Mutations in a minibinder against a Mycobacteroides Hsp90 activator homologue domain

The target is a Mycobacteroides protein containing an activator of Hsp90 ATPase homologue 1/2-like C-terminal domain, and the binder is a 66-residue miniprotein. All structures and binding outcomes described here come from computation, not from measurement.

Target sequence: MHKQHGRSFTARRLYPCQPQDVWDIITSEEFVLRSWVRSLEGPLTTRAGFSLPVTTAAIPGTAFSGYFDCQFIEVRPGERLRFWLTSISAKPNTFHGTFNLDLRDDQTCLSLTLSGFASKPLTHAPVHHMLEEALEYLTKPLRTSDR

Starting binder sequence: PPPFSYSIEMRTDAEGNLVANVNIIKNGRPIRMEFTLDRDPDDDPEEERRRMLAGLRRLVDRIERQ

Computed backbone of the complex, before any changes:
Amino acid sequence: MHKQHGRSFTARRLYPCQPQDVWDIITSEEFVLRSWVRSLEGPLTTRAGFSLPVTTAAIPGTAFSGYFDCQFIEVRPGERLRFWLTSISAKPNTFHGTFNLDLRDDQTCLSLTLSGFASKPLTHAPVHHMLEEALEYLTKPLRTSDR
Amino acid sequence: PPPFSYSIEMRTDAEGNLVANVNIIKNGRPIRMEFTLDRDPDDDPEEERRRMLAGLRRLVDRIERQ
């Protein structure tokens, strides 16, 4: 496994469905726009090497600008999605994200690891904010009830 | 009111990371989450723990209101 740079955190949750079902939802534009992305600068194609600009919430006073180039690094359907978020700024920072999907007792354990945060005091607020954003992402229903 | 209960258990693992297990029962359905935060050697461990707990309490409040 590649070692993560900087600080990281991991959030995980069990879902009562198969890994491919979780995969299809978390890689859909509907789910992504409902959770952590405010806008996409083009179609979402979950393919290794593909990249697109995205807009997210910003964390003021940090390198987490809310404007990123999102590049997919590893795409293993139903198993793992690894991506990089590189800030669009004069001093670019790259954050690493990894979704892992594991089947556990007929449920899917979805894990999100985010890393690349500096350890200085001003960056503590970004880590806690990223925790809150990841928690909200993981608390969203996989499908909306309003269909 | 809809049935809702929760627990948050926090610990430090062997590598010094903060680990939190959040267990929620909402409308009879379990929501089980685990969070791991790498320890910042330049930060006060009690303050880091308090910030993480405060975020987790906000999360629980948000889930209750969903």

The site comprises a target strand, Arg7 to Leu14, and a neighbouring helical surface from His124 to Thr139. The binder's third strand pairs with the target strand, while its helix lies against the helical surface. Each variant is made from the running best, initially the starting design, and compared with it. Mutations always refer to the binder.

1. Thr36Ile/Asp38Glu gives a predicted gain. On the binder strand, Ile36 retains the backbone pairing with target Thr10. In the following loop, Glu38 keeps the aspartate's hydrogen bonds to target Arg7 and Ser8, though it no longer packs against Ser8. These contacts do not explain the gain, and neither mutation can be credited alone. Both enter the running best.

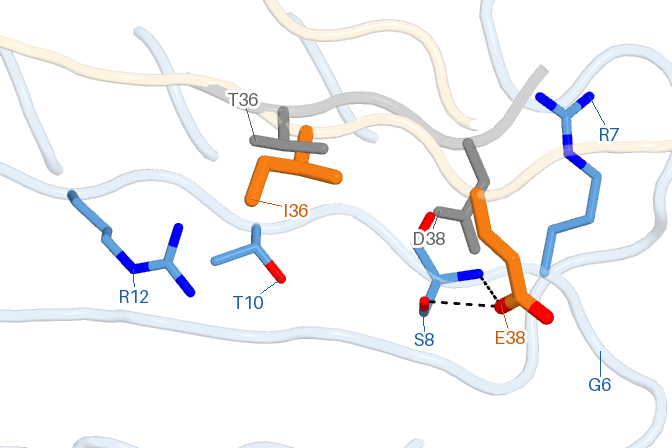
Thr36Ile/Asp38Glu is shown with target Arg7, Ser8, Thr10 and Arg12, with old side chains in gray, new ones in orange and target residues in blue. In every panel, a dashed line is a polar contact in that particular model; the discussion ignores those that don't recur across predictions.

2. Ile63Met leaves predicted binding essentially unchanged. Near the end of the binder helix, isoleucine rests against target Thr139, whereas methionine only grazes target Arg13. The position appears to tolerate either hydrophobic residue, and Ile63 stays.

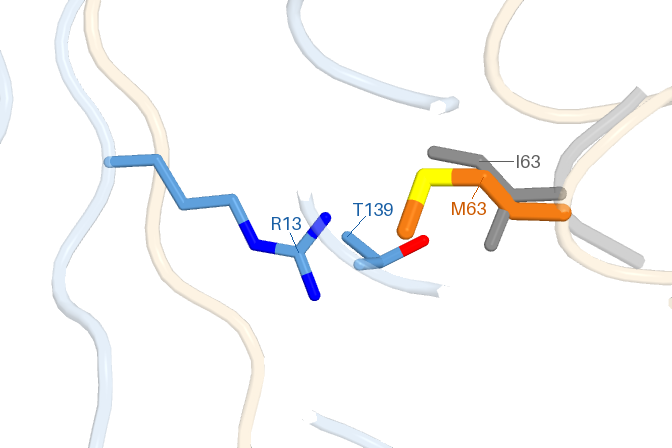
Ile63Met is shown with target Arg13 and Thr139.

3. Met52Val produces a predicted loss. This helix methionine lightly contacts target Phe9 and His128, while valine sits against target Leu131. Binder Asp42 and Arg51 also gain contacts, with target Lys120 and His124 respectively. The added contacts do not account for a loss, and the variant is set aside.

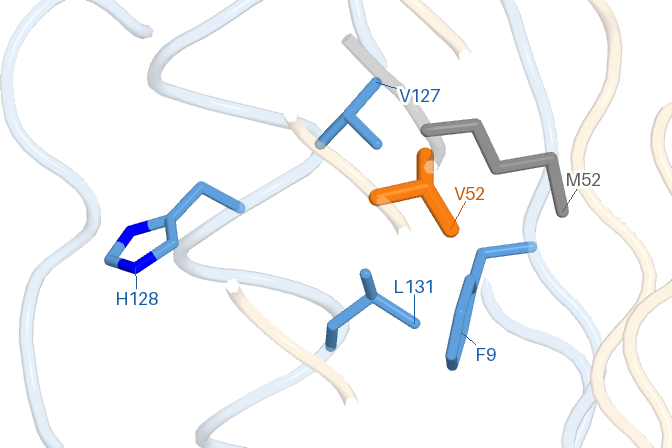
Met52Val is shown with target Phe9, Val127, His128 and Leu131.

4. Met52Val/Val60Thr also results in a predicted loss. Val52 now just brushes target His128 and Leu131, and binder Arg51 gains a hydrogen bond to target His124. Helix position 60 has no consistent contact with the target as either residue. The added threonine does not rescue the valine, and neither is kept.

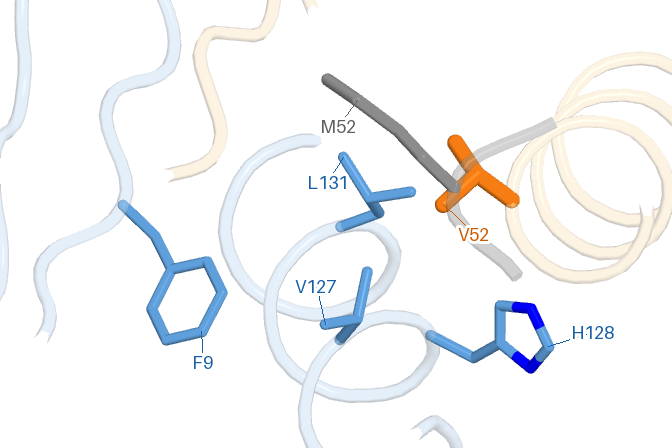
Met52Val is shown with target Phe9, Val127, His128 and Leu131.

5. With Leu56Asn/Arg62His, the predicted loss is large. Leu56 has no persistent target contact in the running best, and asparagine only skims target His128. His62 hydrogen-bonds to target Glu136, but the arginine's salt bridge is gone. Losing this charge pair may be costly, as may replacing a helix-favoring leucine with asparagine, but the two effects cannot be separated.

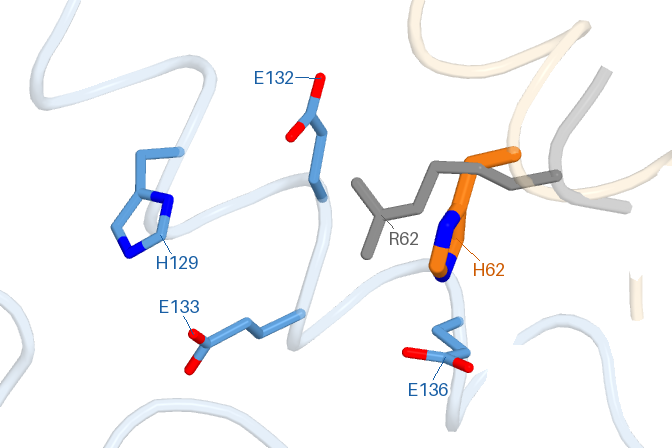
Arg62His is shown with target Glu132, Glu133 and Glu136.

6. Glu38Leu/Asp42Glu brings a large predicted loss. The binder can no longer be placed reliably on the target, so the new contacts are unknown. Leucine cannot make the side-chain hydrogen bonds that Glu38 forms with target Ser8, whereas loop residue Asp42 has no regular contact to lose. This suggests position 38 as the cause without isolating it.

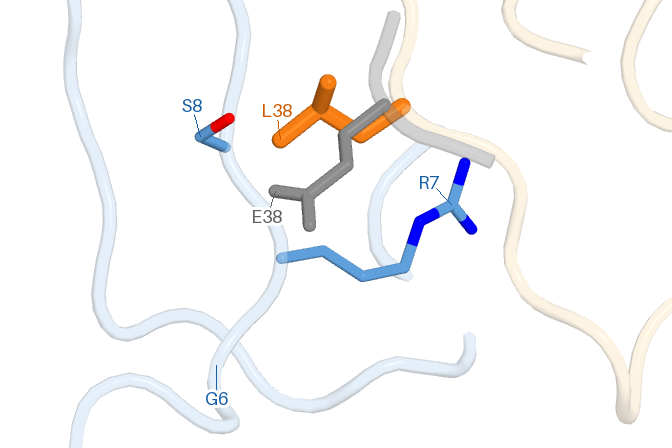
Glu38Leu, laid onto the earlier design's pose, is shown with target Gly6, Arg7 and Ser8.

7. Glu38Ile alone causes a large predicted loss. Isoleucine preserves the backbone pairing with target Ser8 and lies against that residue, but the side-chain hydrogen bonds to Ser8 and the backbone bond to target Arg7 disappear. Binder Arg32 also loses its pairing with target Leu14. Nonpolar contact seems a poor substitute for hydrogen bonding at this end of the strand, and Glu38 remains.

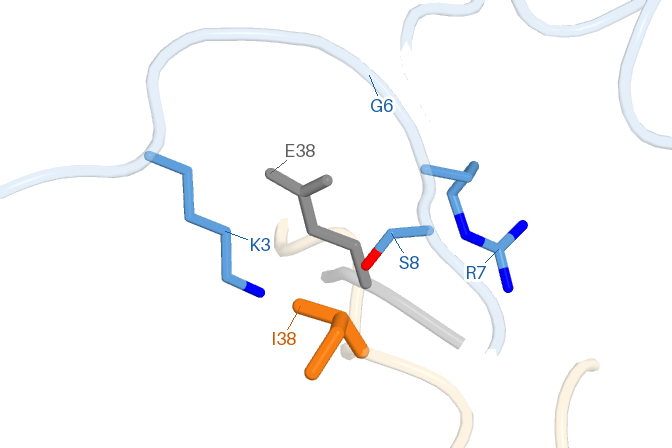
Glu38Ile is shown with target Gly6, Arg7 and Ser8.

8. A large predicted loss follows Ile36His/Gln66Arg. His36 keeps the pairing with target Thr10 and adds a hydrogen bond to target Arg12. At the binder's C-terminus, Arg66 trades the glutamine's hydrogen bond to target Thr139 for a salt bridge with target Glu136, but lies close to the positive target Lys140. Repulsion there, or the weaker strand preference of histidine, may outweigh the new bonds. Both mutations are discarded.

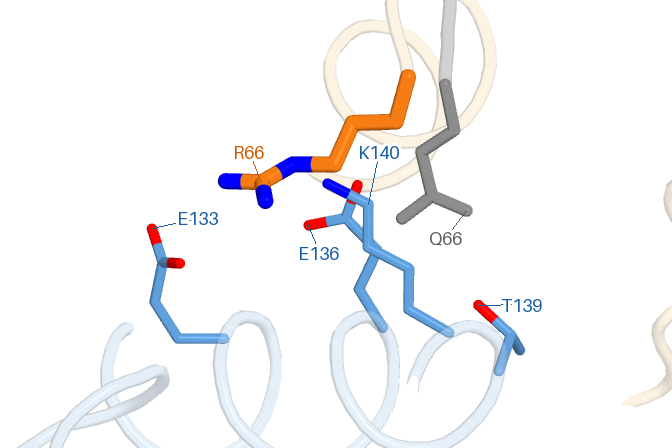
Gln66Arg is shown with target Glu136, Thr139 and Lys140.

9. Glu34Lys/Glu38Met leads to a large predicted loss. No dependable binding arrangement emerges. On the binder strand, Glu34 forms a salt bridge with target Arg12, which a lysine would be expected to repel. Methionine, like leucine and isoleucine, lacks the carboxylate that bonds to target Ser8. Either mutation could be responsible.

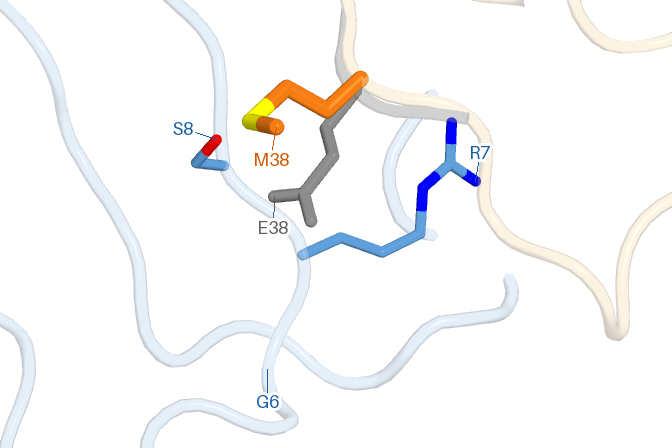
Glu38Met, laid onto the earlier design's pose, is shown with target Gly6, Arg7 and Ser8.

10. For Phe35His, the outcome is a large predicted loss. The phenylalanine projects from the binder strand onto target Phe9, Ala11 and Leu135, and with histidine the binder's position becomes uncertain. A polar ring is probably ill suited to this hydrophobic patch, where its nitrogens would lack hydrogen-bonding partners.

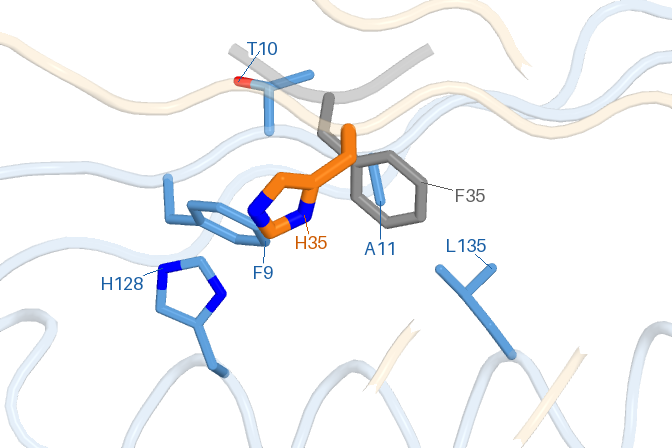
Phe35His, laid onto the earlier design's pose, is shown with target Phe9, Ala11 and Leu135.

11. Phe35Leu yields a predicted gain. Leucine retains the contacts with target Phe9, Ala11 and Leu135 and adds target Leu131. Binder Met33 now reaches target Leu138 and Thr139, and binder Arg29 hydrogen-bonds to the backbone of target Asp146. The pairing of binder Arg32 with target Leu14 is lost, so it appears dispensable. A smaller side chain that remains nonpolar may let the surfaces settle together more closely. Leu35 joins the running best.

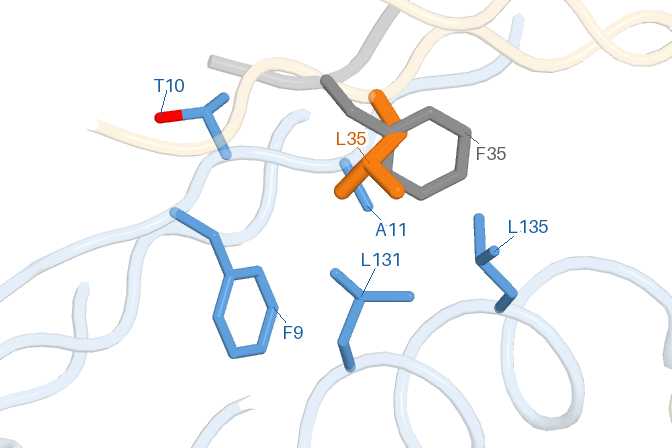
Phe35Leu is shown with target Phe9, Ala11, Leu131 and Leu135.

12. Leu37Phe incurs a large predicted loss. The strand leucine lies against target Arg7, but the phenylalanine variant cannot be positioned with any certainty. The rigid ring may be too bulky for the space between the target's strand and helix, and Leu37 is retained.

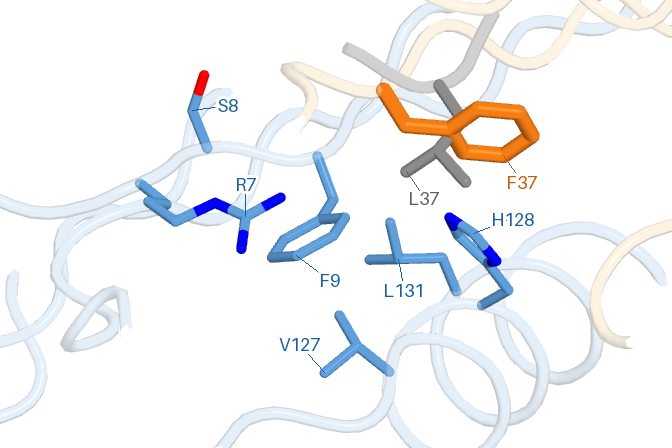
Leu37Phe, laid onto the earlier design's pose, is shown with target Arg7, Phe9, Val127 and Leu131.

13. Met52Val, now in the presence of Leu35, gives a predicted gain. Methionine lightly touches target His128 and Leu131, valine only His128, and binder Asp43 loses its hydrogen bond to target His124. These contacts offer no explanation. Since this variant differs from variant 3 only at position 35, the value of valine may depend on how that residue shapes the packing. Val52 is carried forward.

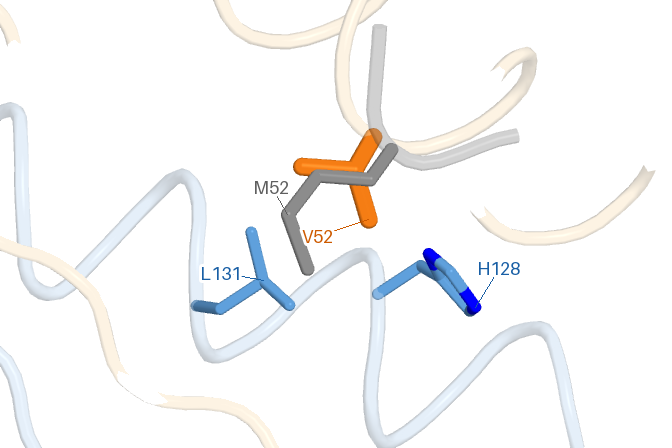
Met52Val is shown with target His128 and Leu131.

14. Met33Phe results in a predicted loss. The strand methionine spans target Arg13, Leu135, Leu138 and Thr139, and phenylalanine keeps all but Leu135. Binder Leu35 also loses its contact with that leucine, and binder Ile31 parts from target Arg13. The stiff ring probably displaces neighbours that the flexible methionine accommodates, so Met33 stays.

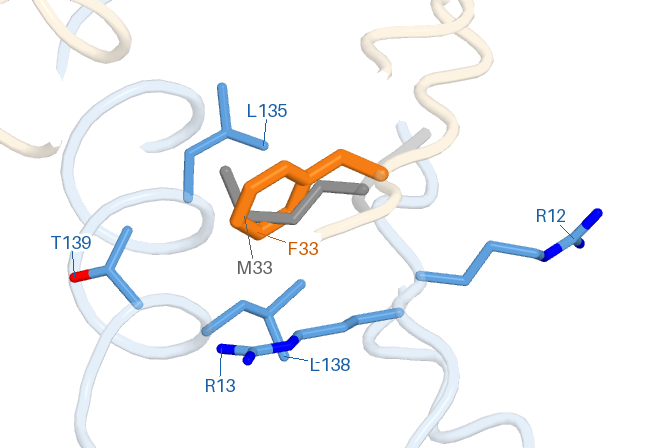
Met33Phe is shown with target Arg13, Leu135, Leu138 and Thr139.

15. Arg62Glu carries a large predicted loss. The salt bridge from the binder helix to target Glu136 disappears, and glutamate finds no lasting partner. Binder Met33 also loses target Leu135 and Leu138, and binder Leu37 loses target Leu131. Reversing the charge beside an acidic surface plausibly loosens the wider interface, consistent with variant 5, which also lacks this arginine.

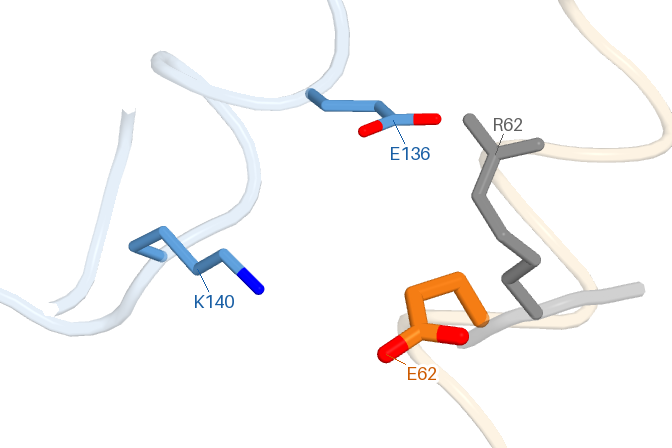
Arg62Glu is shown with target Glu136 and Lys140.

16. Arg29Tyr makes no appreciable predicted difference. The strand arginine lies against target Asp146 and hydrogen-bonds to its backbone, whereas tyrosine makes only glancing contact with target Arg147. This peripheral bond seems to contribute little, and the running best is unchanged.

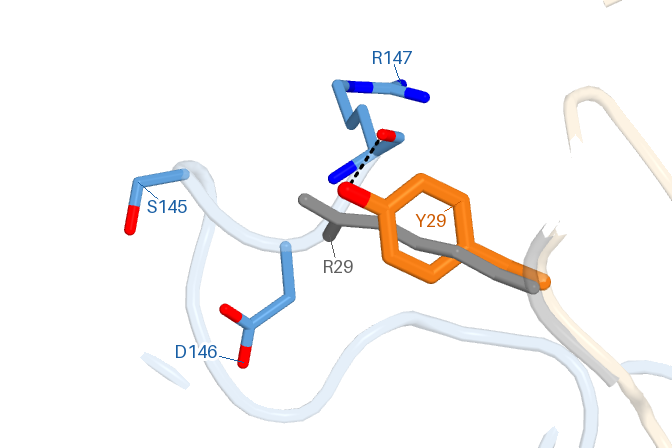
Arg29Tyr is shown with target Ser145, Asp146 and Arg147.

The best design overall is variant 13, which carries Phe35Leu/Thr36Ile/Asp38Glu/Met52Val. It shows a large predicted gain over the starting design, and its interface is modelled with confidence.

Final binder sequence: PPPFSYSIEMRTDAEGNLVANVNIIKNGRPIRMELILERDPDDDPEEERRRVLAGLRRLVDRIERQ

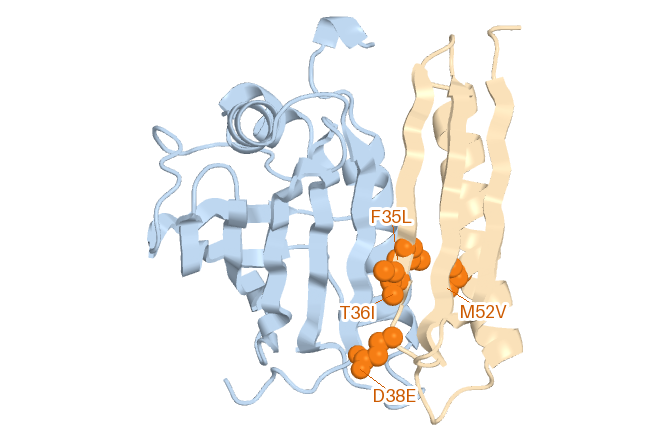
The whole final complex is shown with the target in pale blue, the binder in pale orange and the side chains that differ from the start as orange spheres.

Against this target, the predictions favor a binder strand whose backbone pairs with target Arg12, Thr10 and Ser8 through positions 34, 36 and 38. Its hydrophobic face is best served by moderately sized, non-aromatic side chains: Met33 against target Leu135 and Leu138, Leu35 against target Phe9, Leu131 and Leu135, and Leu37 against target Arg7 and Leu131. In the binder helix, Leu59 extends this packing across target Leu135 and Thr139.

Around this core, the predictions favor a hydrogen-bonding residue such as glutamate at position 38 and a positive side chain at position 62, opposite target Glu136. The final model also pairs binder Glu34, Glu48 and Arg58 with target Arg12, Arg7 and Glu132 respectively, although none of these salt bridges is tested alone. Positions 29 and 63 appear more tolerant, and valine at position 52 is favored only alongside Leu35. The predictions argue against phenylalanine at positions 33 and 37, histidine at 35, hydrophobic residues at 38 and a negative charge at 62.